# Shaping a minibinder against a MADF domain-containing protein

The starting design is a helical minibinder of 94 residues that lies against a largely helical surface of its target, a MADF domain-containing protein from Obtectomera. All structures and binding effects described here are computed predictions, not experimental findings.

Target sequence, possibly one domain of the protein: MACSKEKEVLFNVLDLYRDMPYLWLKSHKDYSNQPLRTEGFRVLLEIYKTFDEKATVKTIKNKLMNMRTNANARFANELAAVFSRV

Starting binder: GPEELAQQIVSLNNEVLDEVDESDEEVSAEEIVEKIAKRIEEKLLKKTKDPKERKLIKLYLKVLKKEGPDLLENVPVFLFQGKLVKAVAEEANN

Here is the predicted structure of the unmutated complex.
């Protein structure tokens, strides 16, 4: 589980990541634009480095991937709770 | 039970998302939603006889078809899932 400071930094990363659809929206015209993708991840990394100065682009990519895994588990639990109430 | 049904729905939902993510093909948000809906209809709804369970599956599908494309276009996939469940909860309260 991420510490309180890391959670705050990751929220800031997510806010900016959302505004970079070429990093996650496969139908985006720039999805395969490698220079733009490289610059996008560099900007996200600079935010994350306020928490972990030694982080690399691989670090932030892994953090974004882990958020997907955690969201999948939360998705199932929350849906089950909704179904139990109906 | 409701826990197993939810897990089955989420498993099918994620199967399609993983297939889309691994594919090199360009896929629209509406196409993704239709793939998910078709997978759930064919693999789960058609095989489910219990009326309460059928109602829950249809509730999920209704919200997915209504809200899913806009959610997918406005947020990354891992935020989509949480927002979709919230929308299902809101529909269930109506």
């Amino acid at each position: 589980m991420a510490c309180s400071k890391e959670k705050e930094v990751l929220f800031n990363v997510l806010d900016l990541y959302r505004d970079m659809p070429y990093l996650w929206l496969k139908s985006h015209k720039d999805y395969s634009n490698q220079p733009l993708r490289t610059e996008g991840f560099r900007v996200l990394l600079e935010i994350y480095k306020t928490f972990d100065e030694k982080a690399t682009v691989k670090t932030i990519k892994n953090k974004l991937m882990n958020m997907r895994t955690n969201a999948n588990a939360r998705f199932a639990n929350e849906l089950a709770a909704v179904f139990s109430r109906v | 039970g409701p826990e197993e049904l939810a897990q089955q729905i989420v498993s099918l939902n994620n199967e399609v998302l993983d297939e889309v993510d691994e594919s090199d093909e360009e896929v629209s948000a509406e196409e993704i939603v239709e793939k998910i809906a078709k997978r759930i209809e064919e693999k789960l709804l058609k095989k489910t006889k219990d009326p309460k369970e059928r109602k829950l599956i249809k509730l999920y599908l209704k919200v997915l078809k209504k809200e899913g494309p806009d959610l997918l276009e406005n947020v990354p996939v891992f935020l989509f899932q949480g927002k979709l469940v919230k929308a299902v909860a809101e529909e269930a309260n109506n």

The binder's first, third and fourth helices gather around a hydrophobic strip formed by target Phe75, Leu79 and Phe83. Binder Pro76, in the loop before helix 4, rests on target Tyr17, Arg18 and Trp24, while binder Phe78 sits among target Leu14, Tyr17, Met67 and Arg68. Along a polar edge, binder Asp18 and Asp21 form salt bridges with target Arg68, and the nearby backbone hydrogen-bonds to target Lys26.

Each trial changes the best design so far, called the parent, and is judged against it.

## The loops and the hydrophobic strip

In trial 1, the binder bearing Val27→Ala/Pro76→Glu is predicted to underperform the parent. In the parent, loop residue Val27 only grazes target Ser27, whereas Pro76 lies against target Tyr17, Arg18 and Trp24. The variant cannot be placed reliably, so its contacts are unknown. A flexible, charged glutamate may be a poor substitute for a rigid ring on this partly aromatic surface.

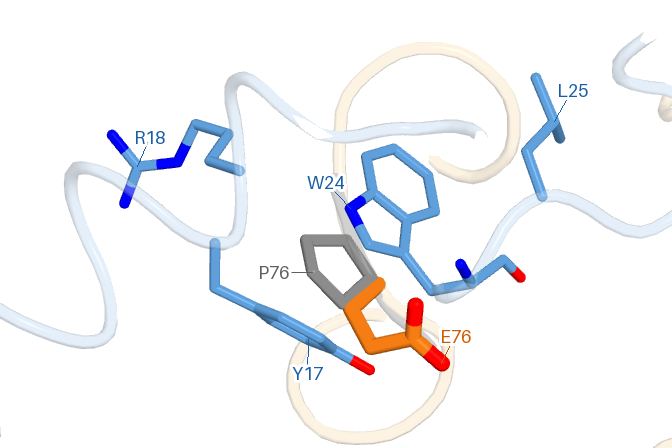
Pro76→Glu, laid onto the parent's pose near target Tyr17, Arg18, Trp24 and Leu25, with the old side chain gray, the new one orange and target residues blue. In every panel, a dashed line is a polar contact in that particular model; the text counts only contacts that most of the models share.

Against the target, the Ile9→Arg/Tyr60→Leu form of trial 2 is expected to perform far worse than the parent. Binder Ile9 in helix 1 covers target Leu79 and Phe83, and binder Tyr60 in helix 3 covers target Phe75 and Leu79. No dependable pose emerges for the variant. Putting a charge on the hydrophobic strip while removing a broad ring plausibly disrupts it, though the two costs cannot be separated.

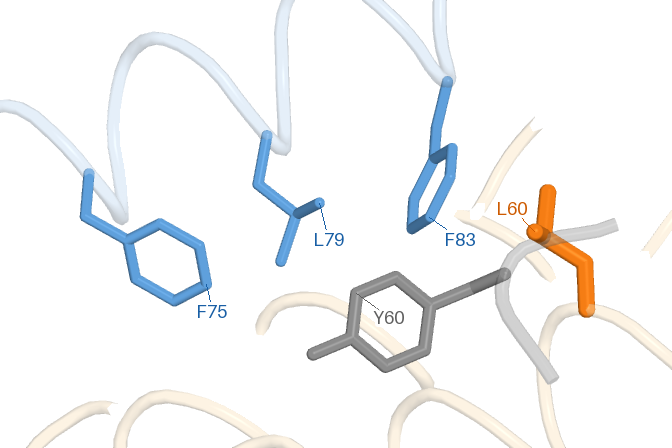
Tyr60→Leu beside target Phe75, Leu79 and Phe83.

In trial 3, Pro76→Ile/Val85→Ile weakens predicted binding. Binder Ile76 keeps target Tyr17 and Trp24 but lets go of Arg18. In helix 4, Ile85 meets the same target residues as valine, Phe75, Glu78 and Leu79, so its extra carbon finds no new partner. Binder Pro2 also leaves target Phe83 and Ser84, suggesting that the added bulk shifts the fit.

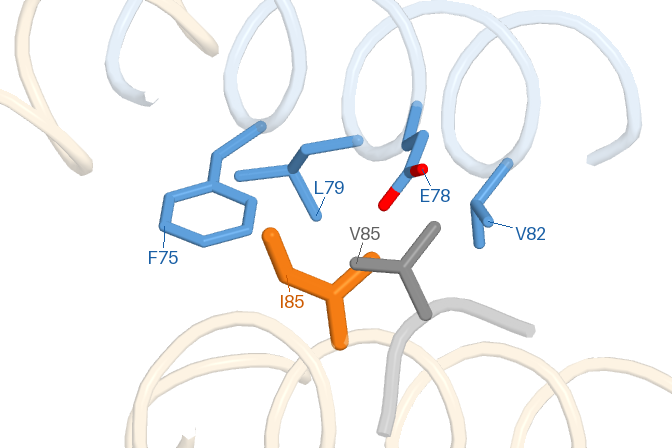
Val85→Ile beside target Phe75, Glu78, Leu79 and Val82.

Trial 4 evaluates Glu26→Ala/Val75→Phe, and the computed verdict is favorable. Binder position 26 only skims the target around Lys26 with either side chain. In the other loop, Val75 hardly reaches target Arg18 and Trp24, but the binder's new Phe75 settles against Arg18. An aromatic face can stack on arginine's flat guanidinium group, which makes this the likelier source of the gain. Both changes pass into the new parent.

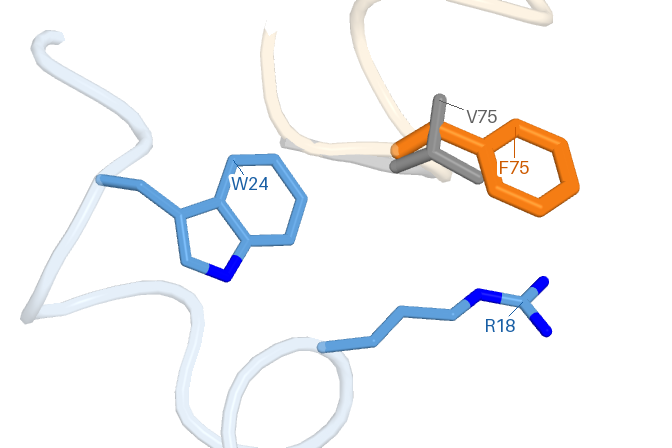
Binder Val75→Phe beside target Arg18 and Trp24.

The binder bearing Phe75→Leu/Pro76→Ala, in trial 5, falls far below the parent in predicted binding. In the parent, these loop neighbors together cover target Arg18, Tyr17 and Trp24. The variant has no trustworthy placement, but losing both rings probably leaves a floppier loop with less surface to offer.

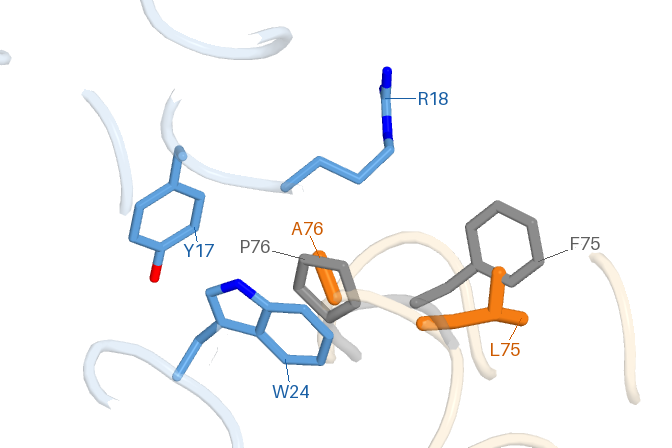
Binder Phe75→Leu/Pro76→Ala beside target Tyr17, Arg18 and Trp24.

## Along the target helix from Asn72 to Phe83

In trial 6, the Val10→Leu/Ser23→Tyr form is modelled as binding worse than the parent. In helix 1, Leu10 retains valine's contacts with target Phe75 and Ala76 and adds Leu79. However, binder Asn13 and Tyr60 both come away from target Phe75, as though the longer side chain crowds them. In the loop, Tyr23 gives up serine's backbone hydrogen bond to target Lys26 and finds no stable partner.

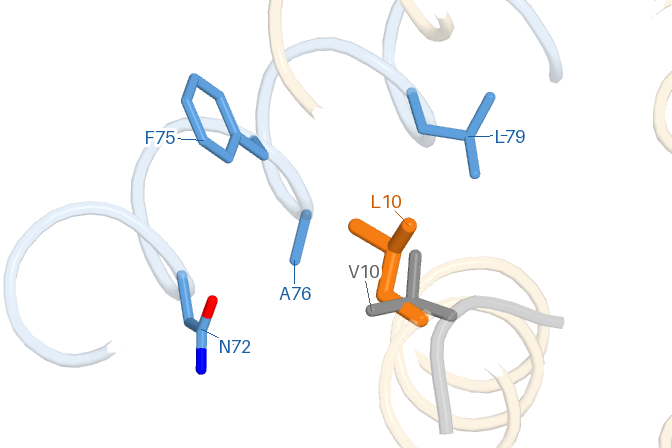
Val10→Leu beside target Asn72, Phe75, Ala76 and Leu79.

Leu56→His/Gln81→Pro, in trial 7, is predicted to weaken binding. In helix 3, His56 touches target Phe83 and Val86 as leucine does, and adds a hydrogen bond to the Phe83 backbone. Binder Pro81 stays on target Phe75 but lacks glutamine's hydrogen bond to target Asn72. Proline has little reach and no backbone amide hydrogen, so it may both underfill this site and strain helix 4.

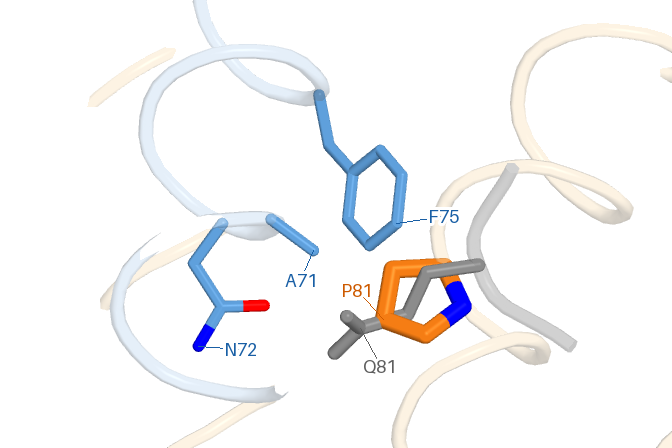
Gln81→Pro beside target Ala71, Asn72 and Phe75.

Trial 8 tests Leu5→Phe/Ser23→Tyr, and the prediction is unfavorable. Position 5 in the binder's first helix meets target Phe83 either way, so the ring brings no additional partner. Binder Tyr23 again loses the backbone hydrogen bond to target Lys26, and, as in trial 6, binder Lys52 loses its bond to the backbone of target Val86. The repetition casts suspicion on Tyr23, although it is never tested alone.

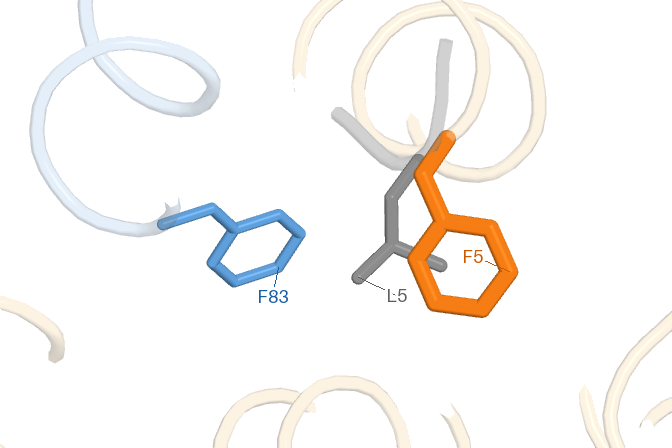
Leu5→Phe beside target Phe83.

In trial 9, the binder bearing Ala6→Asn/Val10→Ile is computed to underperform the parent by a wide margin. Binder Ala6 nestles against target Leu79, Ala80 and Phe83, whereas Asn6 meets Ala76 and Leu79. Binder Ile10 keeps target Phe75 but trades Ala76 for Asn72 and Leu79. Binder Ile9 also slips off target Phe83. Helix 1 seems to sit too close here to accept extra bulk, especially a polar amide.

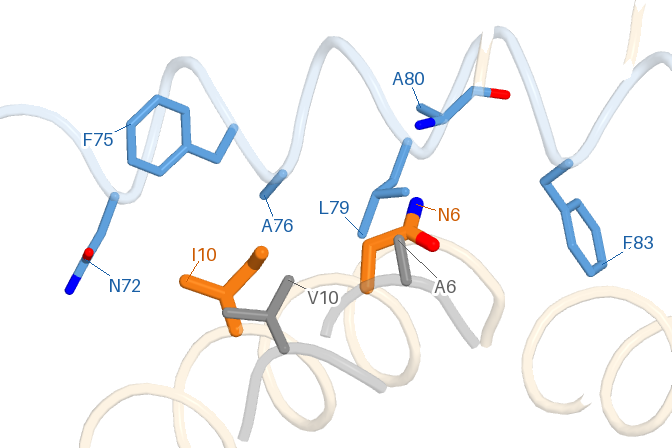
Ala6→Asn/Val10→Ile beside target Asn72, Phe75, Ala76, Leu79, Ala80 and Phe83.

The Ile9→Phe/Tyr60→Phe form of trial 10 is expected to perform worse than the parent. Binder position 9 still meets target Leu79 and Phe83, and position 60, now without its hydroxyl, still meets target Phe75 and Leu79. These unchanged contacts do not explain the decline.

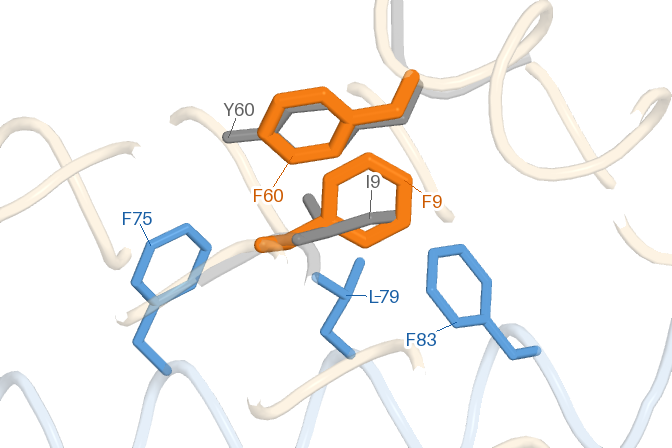
Ile9→Phe/Tyr60→Phe beside target Phe75, Leu79 and Phe83.

In trial 11, Asn74→Ile/Gln81→Ser weakens modelled binding. At the end of helix 3, the backbone of Asn74 hydrogen-bonds to target Arg18, while Ile74 merely brushes Arg18 and Trp24. Binder Ser81 retains target Phe75 but no longer bonds to Asn72. Like proline, serine may be too short to span this site.

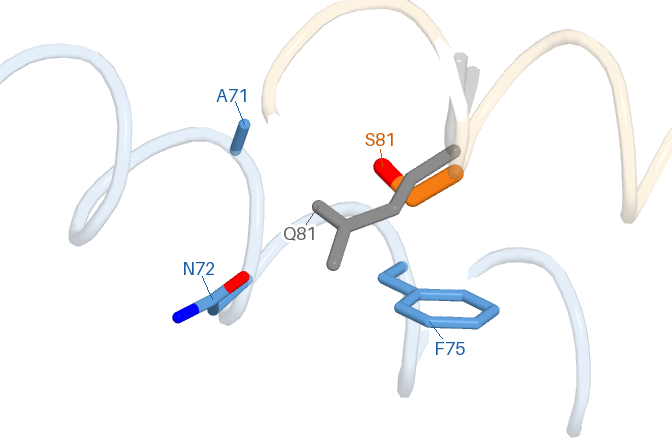
Gln81→Ser beside target Ala71, Asn72 and Phe75.

Trial 12 examines Leu56→Phe/Pro76→Leu, and the predicted effect is unfavorable. Binder Phe56 adds target Leu79 and Val82 to leucine's partners, Phe83 and Val86, and binder Leu76 stays on target Tyr17 and Trp24. New backbone hydrogen bonds form along the polar edge, yet binder Ala6 and Ile9 both lose target Phe83. The large ring may displace helix 1, or the loop may miss proline's stiffness.

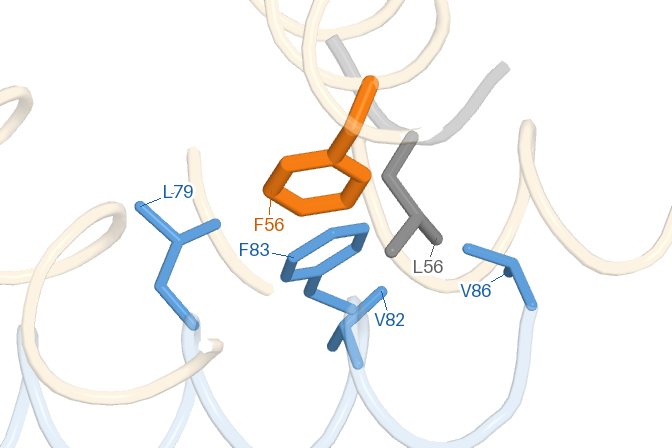
Leu56→Phe beside target Leu79, Val82, Phe83 and Val86.

## The pocket around target Met67 and the edges of the interface

In trial 13, the binder bearing Ala26→Glu/Phe78→Val is predicted to outperform the parent. The restored binder Glu26 now leans on target Ser27. In helix 4, Val78 gives up phenylalanine's contact with target Tyr17 but keeps Leu14, Met67 and Arg68. A compact aliphatic group may seat more comfortably in this pocket than a ring, though Glu26 could also contribute. This variant becomes the parent.

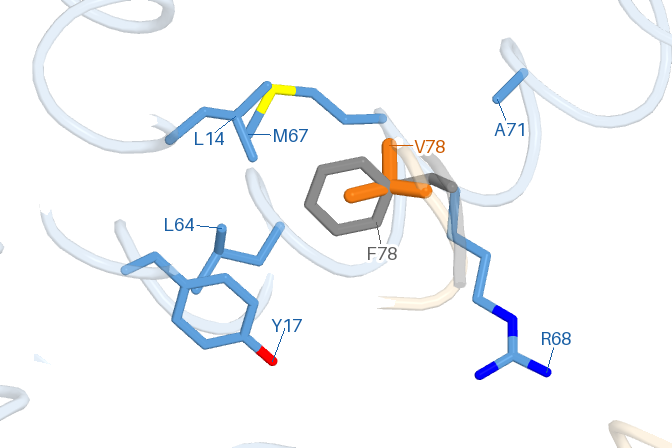
Phe78→Val among target Leu14, Tyr17, Leu64, Met67, Arg68 and Ala71.

The Val77→Gly/Val78→Ala form of trial 14 has worse computed binding than the parent. Binder Val77 rests on target Arg68, which glycine scarcely reaches, and binder Ala78 keeps only target Met67, losing Leu14 and Arg68. New contacts from helix 1 to target Arg68 and Asn72 do not compensate. The pocket is probably underfilled, and glycine may also loosen the start of helix 4.

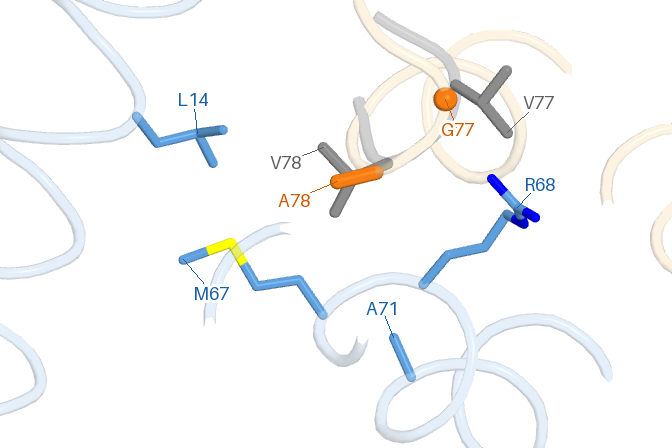
Val77→Gly/Val78→Ala beside target Leu14, Met67, Arg68 and Ala71.

In trial 15, Glu3→Val/Asp18→Asn leaves predicted binding about the same. In helix 1, either residue at position 3 touches target Ala80, and Asn18 replaces the salt bridge to target Arg68 with a hydrogen bond. Binder Leu79 also gains contact with target Arg18. A neutral partner for Arg68 may suffice because binder Asp21 still supplies a charge. Neither change is kept.

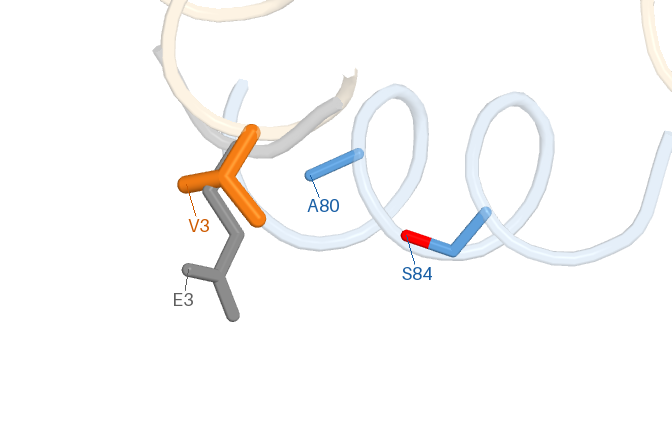
Glu3→Val beside target Ala80 and Ser84.

Trial 16 evaluates Val78→Ile/Gln81→Tyr, and the prediction is favorable. Binder Ile78 keeps valine's partners and extends to target Leu64. Binder Tyr81 gives up the hydrogen bond to target Asn72 and instead lies across Ala71, Asn72 and Phe75, while binder Leu84 also reaches target Phe75. Fuller packing appears to outweigh the lost bond, although neither change can be credited alone. Both are carried forward.

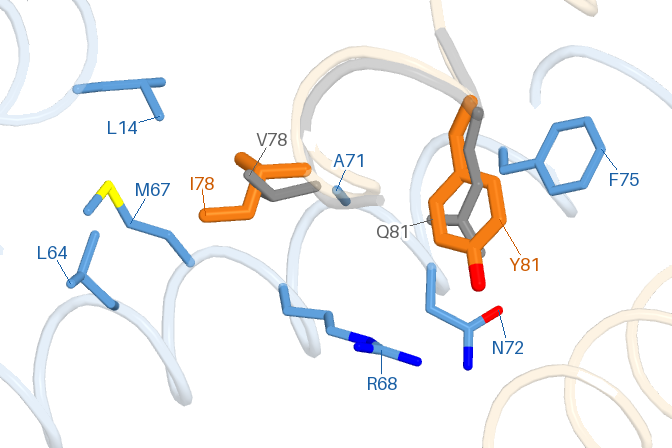
Val78→Ile/Gln81→Tyr among target Leu14, Leu64, Met67, Arg68, Ala71, Asn72 and Phe75.

In trial 17, the binder bearing Leu56→Met/Asn74→Tyr is expected to perform like the parent, which stays in place. Binder Met56, flexible and near leucine in size, preserves the contacts with target Phe83 and Val86. Binder Tyr74 loses the backbone hydrogen bond to target Arg18 and only grazes that area. The bond thus seems dispensable, hinting that Ser81 is the greater liability in trial 11.

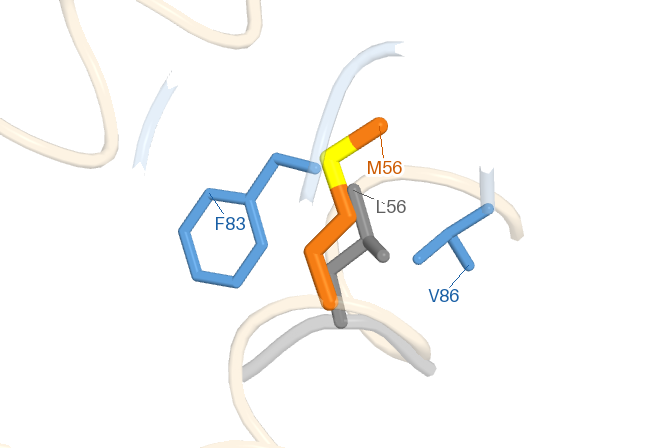
Leu56→Met beside target Phe83 and Val86.

## The whole interface

The best design comes from trial 16, and its predicted binding is far better than that of the start, with a confidently modelled interface. It carries Val75→Phe/Phe78→Ile/Gln81→Tyr, position 26 having returned to glutamate.

Final binder: GPEELAQQIVSLNNEVLDEVDESDEEVSAEEIVEKIAKRIEEKLLKKTKDPKERKLIKLYLKVLKKEGPDLLENFPVILFYGKLVKAVAEEANN

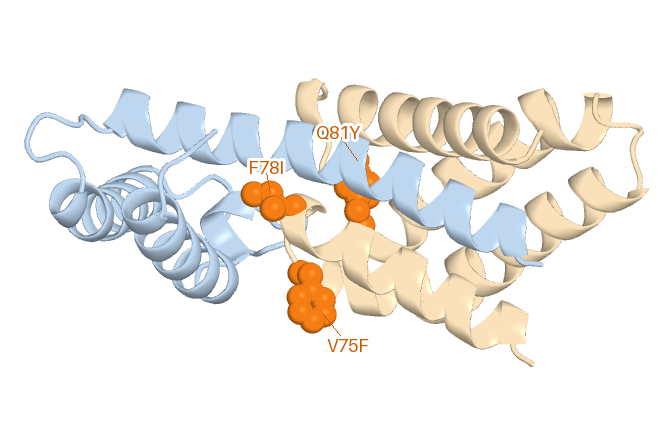
The final complex, with the target pale blue, the binder pale orange and the side chains that differ from the start as orange spheres.

Because every trial pairs two changes, preferences at single positions remain inferences. Along the target's hydrophobic strip, the predictions favor the binder's original close fit: small Ala6, aliphatic Leu5, Ile9, Val10 and Val85, aromatic Tyr60, and leucine or methionine at 56. Variants that add bulk or charge here fare worse, even when they touch more target residues.

Over target Tyr17, Arg18 and Trp24, the predictions favor an aromatic ring at binder position 75 followed by rigid Pro76, and every variant that replaces this proline loses ground. In helix 4 they favor Val77, a medium, branched aliphatic residue such as isoleucine at 78, and a long, broad side chain such as tyrosine at 81. Very short side chains there are best avoided. At the polar edge, they favor acidic or hydrogen-bonding partners for target Arg68, and serine over tyrosine at binder position 23, where the backbone holds target Lys26.